User: How does a nanobody grip a site that mixes greasy helical side chains, charged groups and exposed backbone? The target is a UPF0033 domain-containing protein from Methanoculleus.

Target: MYADLTADCIGACEAPMLIVKEMFGRLKKGQVLQVETDKPGVVQDVTSWAESQGFSIEEQLKNAGVTTLYIRKTAEWSEEQEKTVQTAEQRR

Starting nanobody: QVQLVESGGGLVQAGGSLRLSCAASGAIDSLYTMTWFRQAPGKEREFVAAVNLEYGFLTYLPSVKGRFTISRDNAKNTVYLQMSSLKPEDTAVYYCGGARTRVALEPDEVDYWGQGTQVTVSS

Co-folded model of the target and the binder:
């Protein structure tokens, strides 16, 4: 599937949503980010986040231990908007 | 500040391979991203690949993904671009870049540039 930007977390990669969100914020509405990873934790974190924002996971493939996700920015979104909501909701 | 020196360019036939190297020296602790850009004659500098030095994420220009691999030697301050299945449209000067930001996809986000190394792919 076609993607406009890519982000790979394979091998010596730590699973920070910061890079995924930074890349996704650079997309225009309707564009696609490809994420590849060999880490089930990254797959879980990315898909859970995308679902929470209402984005479409257009395709999910697994080959030789690597998962490839294609995520479409189906609505306007920015990290600033998400941080504002998260700050208001984060209570301890 | 930071010096970046590219090497490994040259002339290669279509379908061939080259490995570019970028050695970094100086105040390299300030860098969060090392990147490769390329510039063909008469065109703007174009993002090719990057590695995030803190988290290890890689990103690629979609048209080179699967053909080019960026890597880093953790024991050295060196980043590599392994290029395979080279096409005439890959002909360009390849620049190594260093950035103080987590992601650098545009030339104005790169804080330090190398001098460039020429890659020429003949048909």
């Amino acid at each position: 599937m076609y993607a406009d930007l890519t982000a790979d977390c394979i091998g010596a990669c730590e699973a920070p949503m910061l890079i995924v969100k930074e890349m996704f914020g650079r997309l225009k509405k309707g564009q696609v980010l490809q994420v590849e990873t060999d880490k089930p934790g990254v797959v879980q974190d990315v898909t859970s986040w995308a679902e929470s924002q209402g984005f479409s996971i257009e395709e999910q493939l697994k080959n030789a231990g690597v998962t490839t996700l294609y995520i479409r920015k189906t609505a306007e979104w920015s990290e600033e908007q998400e941080k504002t909501v998260q700050t208001a909701e984060q209570r301890r | 500040q930071v010096q970046l020196v590219e090497s490994g360019g040259g002339l290669v036939q279509a379908g061939g391979s080259l490995r570019l190297s970028c050695a970094a020296s100086g105040a390299i602790d300030s860098l969060y991203t090392m990147t490769w850009f390329r510039q063909a004659p008469g065109k703007e500098r174009e993002f090719v690949a990057a590695v995030n030095l803190e988290y290890g994420f890689l990103t690629y220009l979609p048209s080179v993904k699967g053909r080019f691999t960026i890597s880093r030697d953790n024991a050295k301050n060196t980043v590599y671009l392994q290029m395979s299945s080279l096409k005439p449209e890959d002909t360009a000067v390849y620049y190594c870049g260093g950035a103080r930001t987590r992601v650098a996809l545009e030339p104005d986000e790169v804080d330090y540039w190398g001098q460039g190394t020429q890659v020429t792919v003949s048909s």

Reply: It has to combine nonpolar packing with partners for the polar groups. All structures and outcomes here are computed, and none is measured. Numbering runs sequentially along each chain, without an antibody scheme. Initially, CDR2 follows the target's strand around Thr6 and Asp8 and reaches helical Ile19, while CDR3 covers the helix from Ile19 to Arg26. Each trial is compared with the incumbent, the best design so far.

User: The first trial is R102P in CDR3, where Arg102 rests against target Ile19. What happens?

Reply: Predicted binding is improved, and the change is kept. Pro102 still meets Ile19. Binder Phe57 trades target Ala7, Cys9 and Cys13 for Met23, and binder Pro62 reaches target Ala3. Shedding a long, charged side chain beside a nonpolar surface may help, though the contacts leave the cause open.

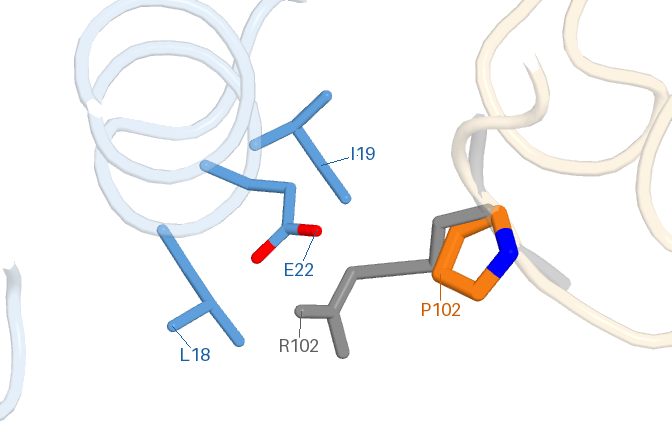
R102P near target Leu18, Ile19 and Glu22, with the old side chain gray, the new one orange and target residues blue. In every panel, a dashed line is a polar contact in that particular model; only those that persist from model to model count as bonds in the text.

User: What about L105Y? This CDR3 leucine touches target Leu5 and Arg26.

Reply: It brings a large predicted loss, with no reliable placement of the binder. The tyrosine hydroxyl might suit this greasy spot poorly, but there are no contacts to check that against.

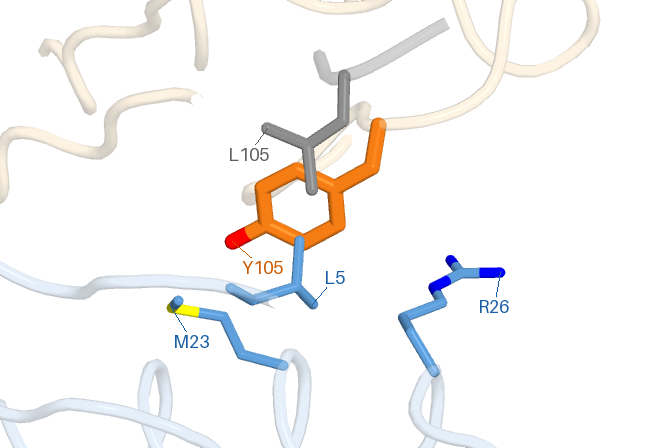
L105Y with target Leu5, Met23 and Arg26.

User: And D29S with L58K? Asp29 in CDR1 makes no lasting contact, while Leu58 in CDR2 hydrogen-bonds to target Asp8, backbone to backbone.

Reply: Predicted binding is unchanged, so neither is kept. Ser29 stays clear of the target and Lys58 preserves the bond, while binder Pro62 leaves target Ala3.

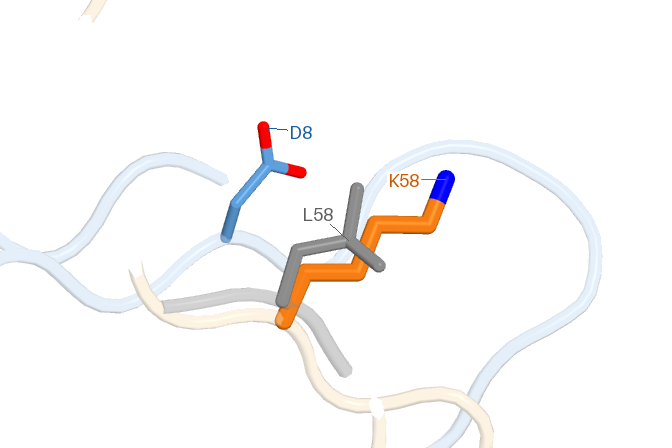
L58K beside target Asp8.

User: What does L58K do alone at that same backbone bond?

Reply: It scores level with the incumbent. Again the bond holds and the Pro62 contact goes. Lysine forms no salt bridge with target Asp8, suggesting that this position works through its main chain.

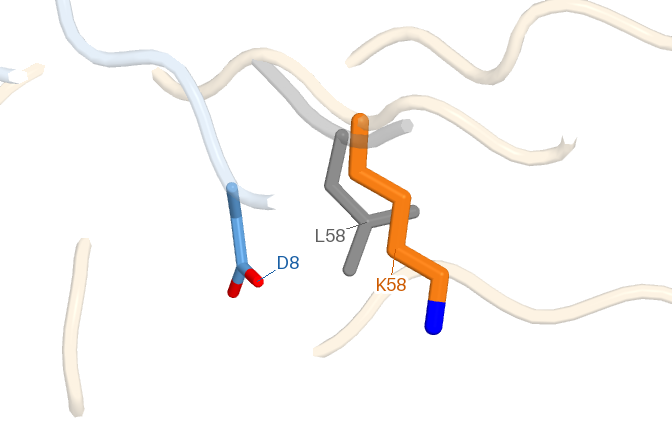
The single change L58K with target Asp8.

User: Next are T59A and P102Q. Thr59 in CDR2 leans on target Met23, and Pro102 on target Ile19.

Reply: There is no predicted gain or loss, and the incumbent stays. Ala59 only grazes target Thr6 and Met23, while Gln102 still meets Ile19. Binder Tyr60 gains a backbone bond with Thr6, Pro62 reaches target Leu5, and Val103 swaps its hydrogen bond to target Arg26 for packing. Proline seems dispensable at 102, although the paired changes could offset each other.

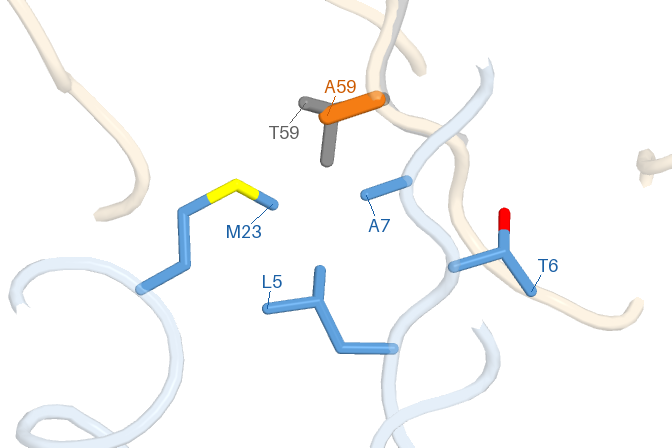
T59A with target Leu5, Thr6, Ala7 and Met23.

User: How does Y55I fare? Tyr55 in CDR2 shares a backbone hydrogen bond with target Glu14 and lies against Glu14, Pro16 and Ile19.

Reply: Predicted binding is sharply reduced, and no dependable complex emerges. A short, branched side chain probably cannot replace the broad ring where the target's loop meets its helix.

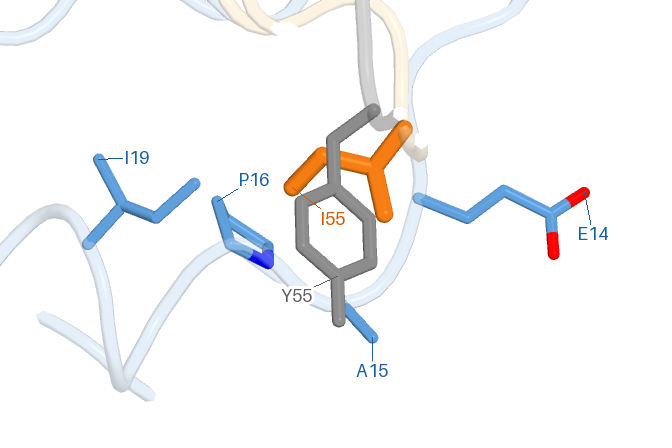
Y55I with target Glu14, Ala15, Pro16 and Ile19.

User: And F57V, in the same loop? Phe57 sits against target Ile19 and Met23.

Reply: This scores above the incumbent and replaces it. Val57 contacts target Ala7, Pro16 and Ile19, and binder Asn52 now reaches Ile19. Binder Tyr55 loses its packing with Glu14 and Pro16, and Pro62 leaves Ala3. A compact nonpolar group probably fits better between the target's strand and helix.

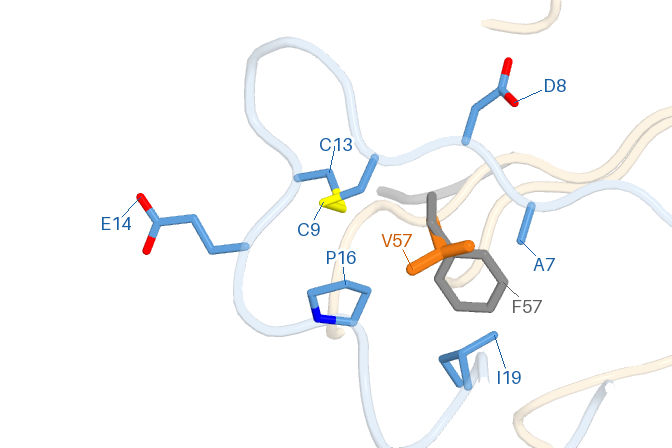
F57V with target Ala7, Asp8, Cys9, Cys13, Glu14, Pro16 and Ile19.

User: What of N52V with E109R? Asn52 in CDR2 touches target Ile19, and Glu109 in CDR3 forms a salt bridge with target Arg26.

Reply: The pair scores far below the incumbent, with no trustworthy binding arrangement. Replacing an attraction with two facing positive charges is a plausible cause, but this trial cannot separate the changes.

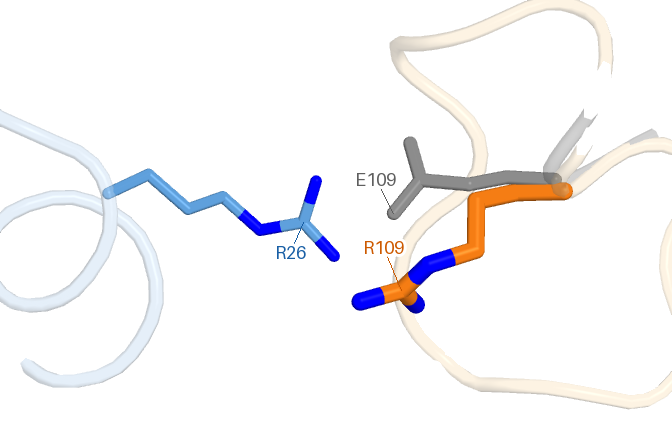
E109R near target Arg26, with the variant overlaid on the earlier design's pose.

User: Then what does N52V do by itself, at that Ile19 contact?

Reply: Predicted binding is unchanged, and Asn52 stays. Val52 keeps the contact, while binder Val57 loses target Ala7. This points to E109R as the source of the pair's predicted loss.

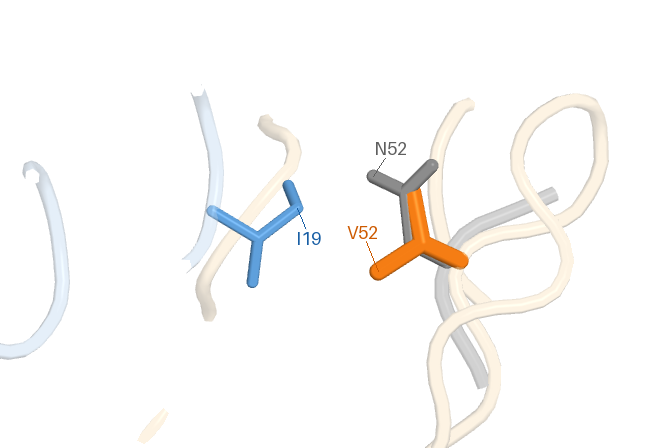
N52V beside target Ile19.

User: How about L105I? Leu105 now contacts target Leu5, Met23 and Arg26.

Reply: It ties with the incumbent and is not kept. Ile105 holds Leu5 and Arg26 but misses Met23, while binder Pro102 picks up target Glu22. A similarly greasy side chain apparently serves about as well.

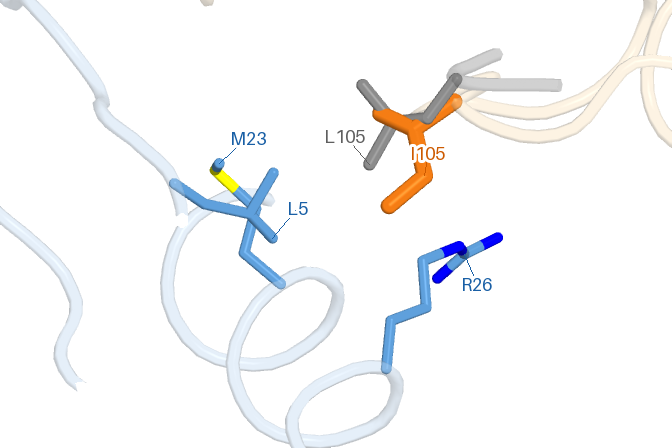
L105I with target Leu5, Met23 and Arg26.

User: And N52D, which puts a charge where Asn52 meets target Ile19?

Reply: Predicted binding holds steady, so the incumbent remains. Asp52 makes the same contact. With amide, acid and nonpolar groups all tolerated, this position seems undemanding.

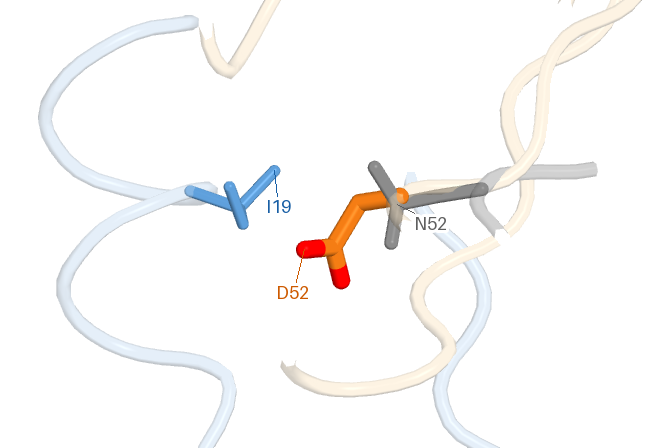
N52D beside target Ile19.

User: What about G56P? Gly56 in CDR2 just brushes target Asp8 and Cys13.

Reply: The predicted loss is large. Pro56 presses against target Ala12 and Cys13, but binder Tyr55 loses its backbone bond with Glu14. Proline likely forbids a loop shape that glycine allows.

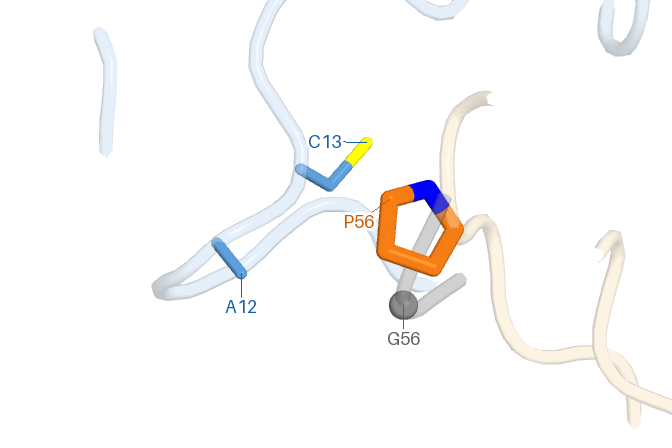
G56P with target Ala12 and Cys13.

User: And L105W, where leucine meets target Leu5, Met23 and Arg26?

Reply: It scores about the same and is not adopted. Trp105 keeps those contacts and adds target Leu27. Binder Phe47 and Pro62 reach Leu5, and Tyr60 gains a backbone bond with target Thr6. Extra contacts thus bring no predicted gain. Bulk alone also cannot explain the tyrosine result, although that trial preceded F57V.

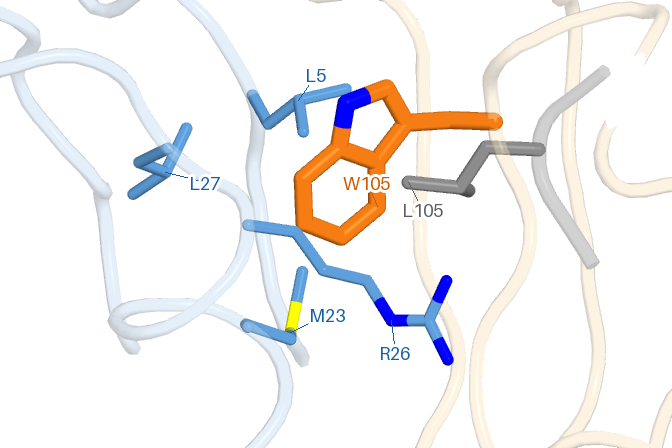
L105W with target Leu5, Met23, Arg26 and Leu27.

User: What does Y55G do? Tyr55 currently lies on target Leu18 and Ile19 and keeps its backbone bond with Glu14.

Reply: It falls far below the incumbent. Gly55 retains the bond but loses the packing. Together with the isoleucine result, this suggests that the ring itself matters.

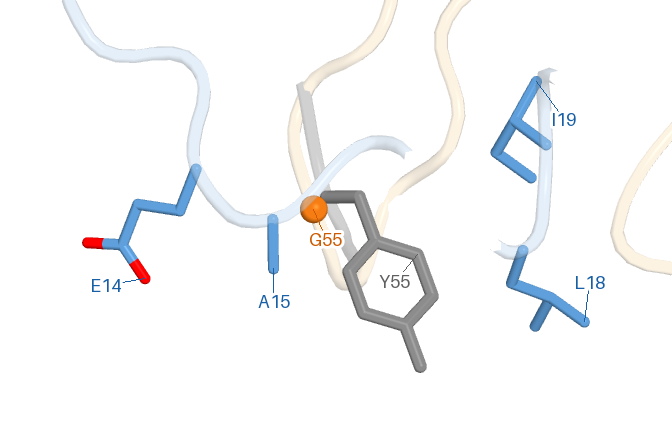
Y55G with target Glu14, Ala15, Leu18 and Ile19.

User: What about L58K with T101I? Leu58 makes its backbone bond with target Asp8, and Thr101 in CDR3 has no persistent contact.

Reply: Predicted binding is improved, and both changes carry forward. Lys58 keeps the bond, and Ile101 only skims target Arg26. Binder Lys65 loses its salt bridge with Asp8 and its hydrogen bond to target Gln34. These contacts do not explain the gain. L58K was neutral in an earlier design, but T101I is untested alone, so neither can take the credit.

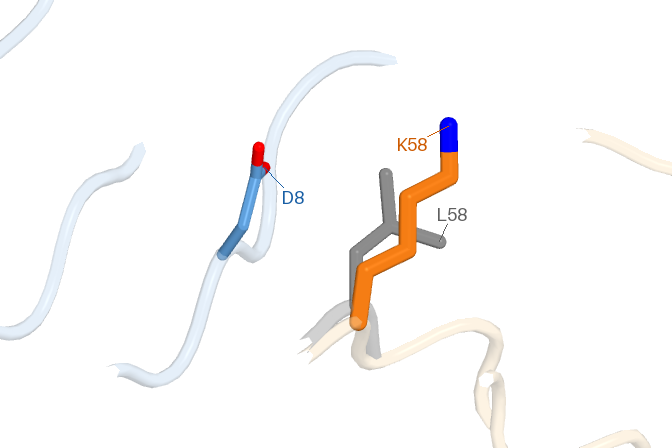
L58K, paired here with T101I, beside target Asp8.

User: And K58P, where Lys58 holds the backbone bond with target Asp8?

Reply: Predicted binding is greatly reduced, and the binder has no credible pose. Proline lacks the amide hydrogen that leucine and lysine offer, and it restricts the backbone, so it probably disrupts pairing with the target's strand.

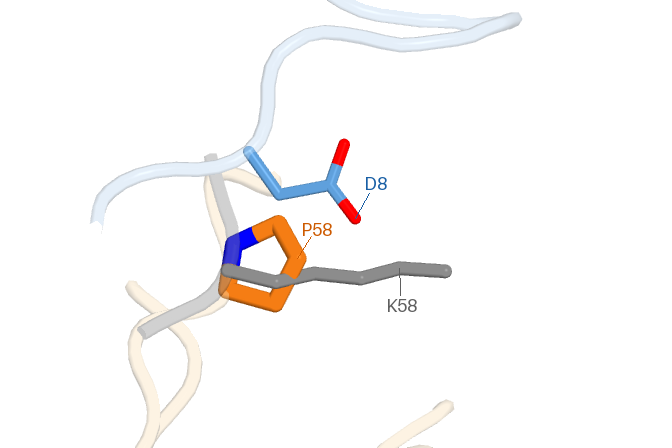
K58P beside target Asp8.

User: Which design is best overall?

Reply: The one carrying F57V, L58K, T101I and R102P. It scores far above the start, with a confidently predicted interface.

Final nanobody: QVQLVESGGGLVQAGGSLRLSCAASGAIDSLYTMTWFRQAPGKEREFVAAVNLEYGVKTYLPSVKGRFTISRDNAKNTVYLQMSSLKPEDTAVYYCGGARIPVALEPDEVDYWGQGTQVTVSS

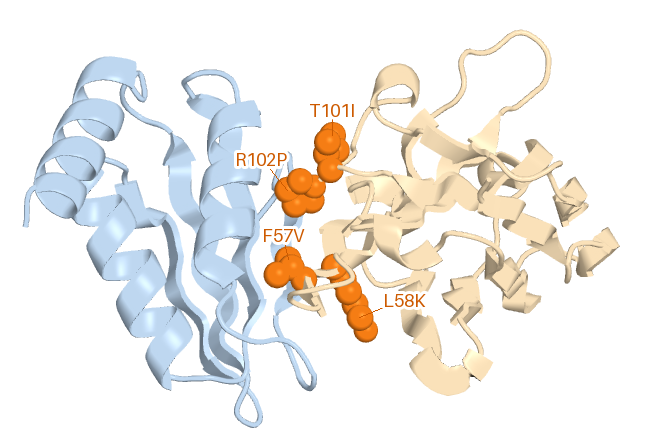
The final complex, with the target pale blue, the binder pale orange and the changed side chains as orange spheres.

User: So what does this target want from a binder?

Reply: The predictions favor a CDR2 that hydrogen-bonds along the target's backbone, with binder Tyr55 meeting Glu14, position 58 meeting Asp8, and Thr59 and framework Tyr60 meeting Thr6. They also favor an aromatic ring at 55 over target Leu18 and Ile19, glycine at 56, and a compact nonpolar side chain at 57.

In CDR3, binder Val103 covers the helix, though no trial varies it. The predictions favor proline over arginine at 102, and leucine, isoleucine or tryptophan at 105 against target Leu5 and Arg26. They also support keeping an acid at 109 opposite Arg26, while position 52 in CDR2 is permissive. They argue against proline at 56 or 58, removing the ring at 55, tyrosine at 105 and, most likely, a positive charge at 109.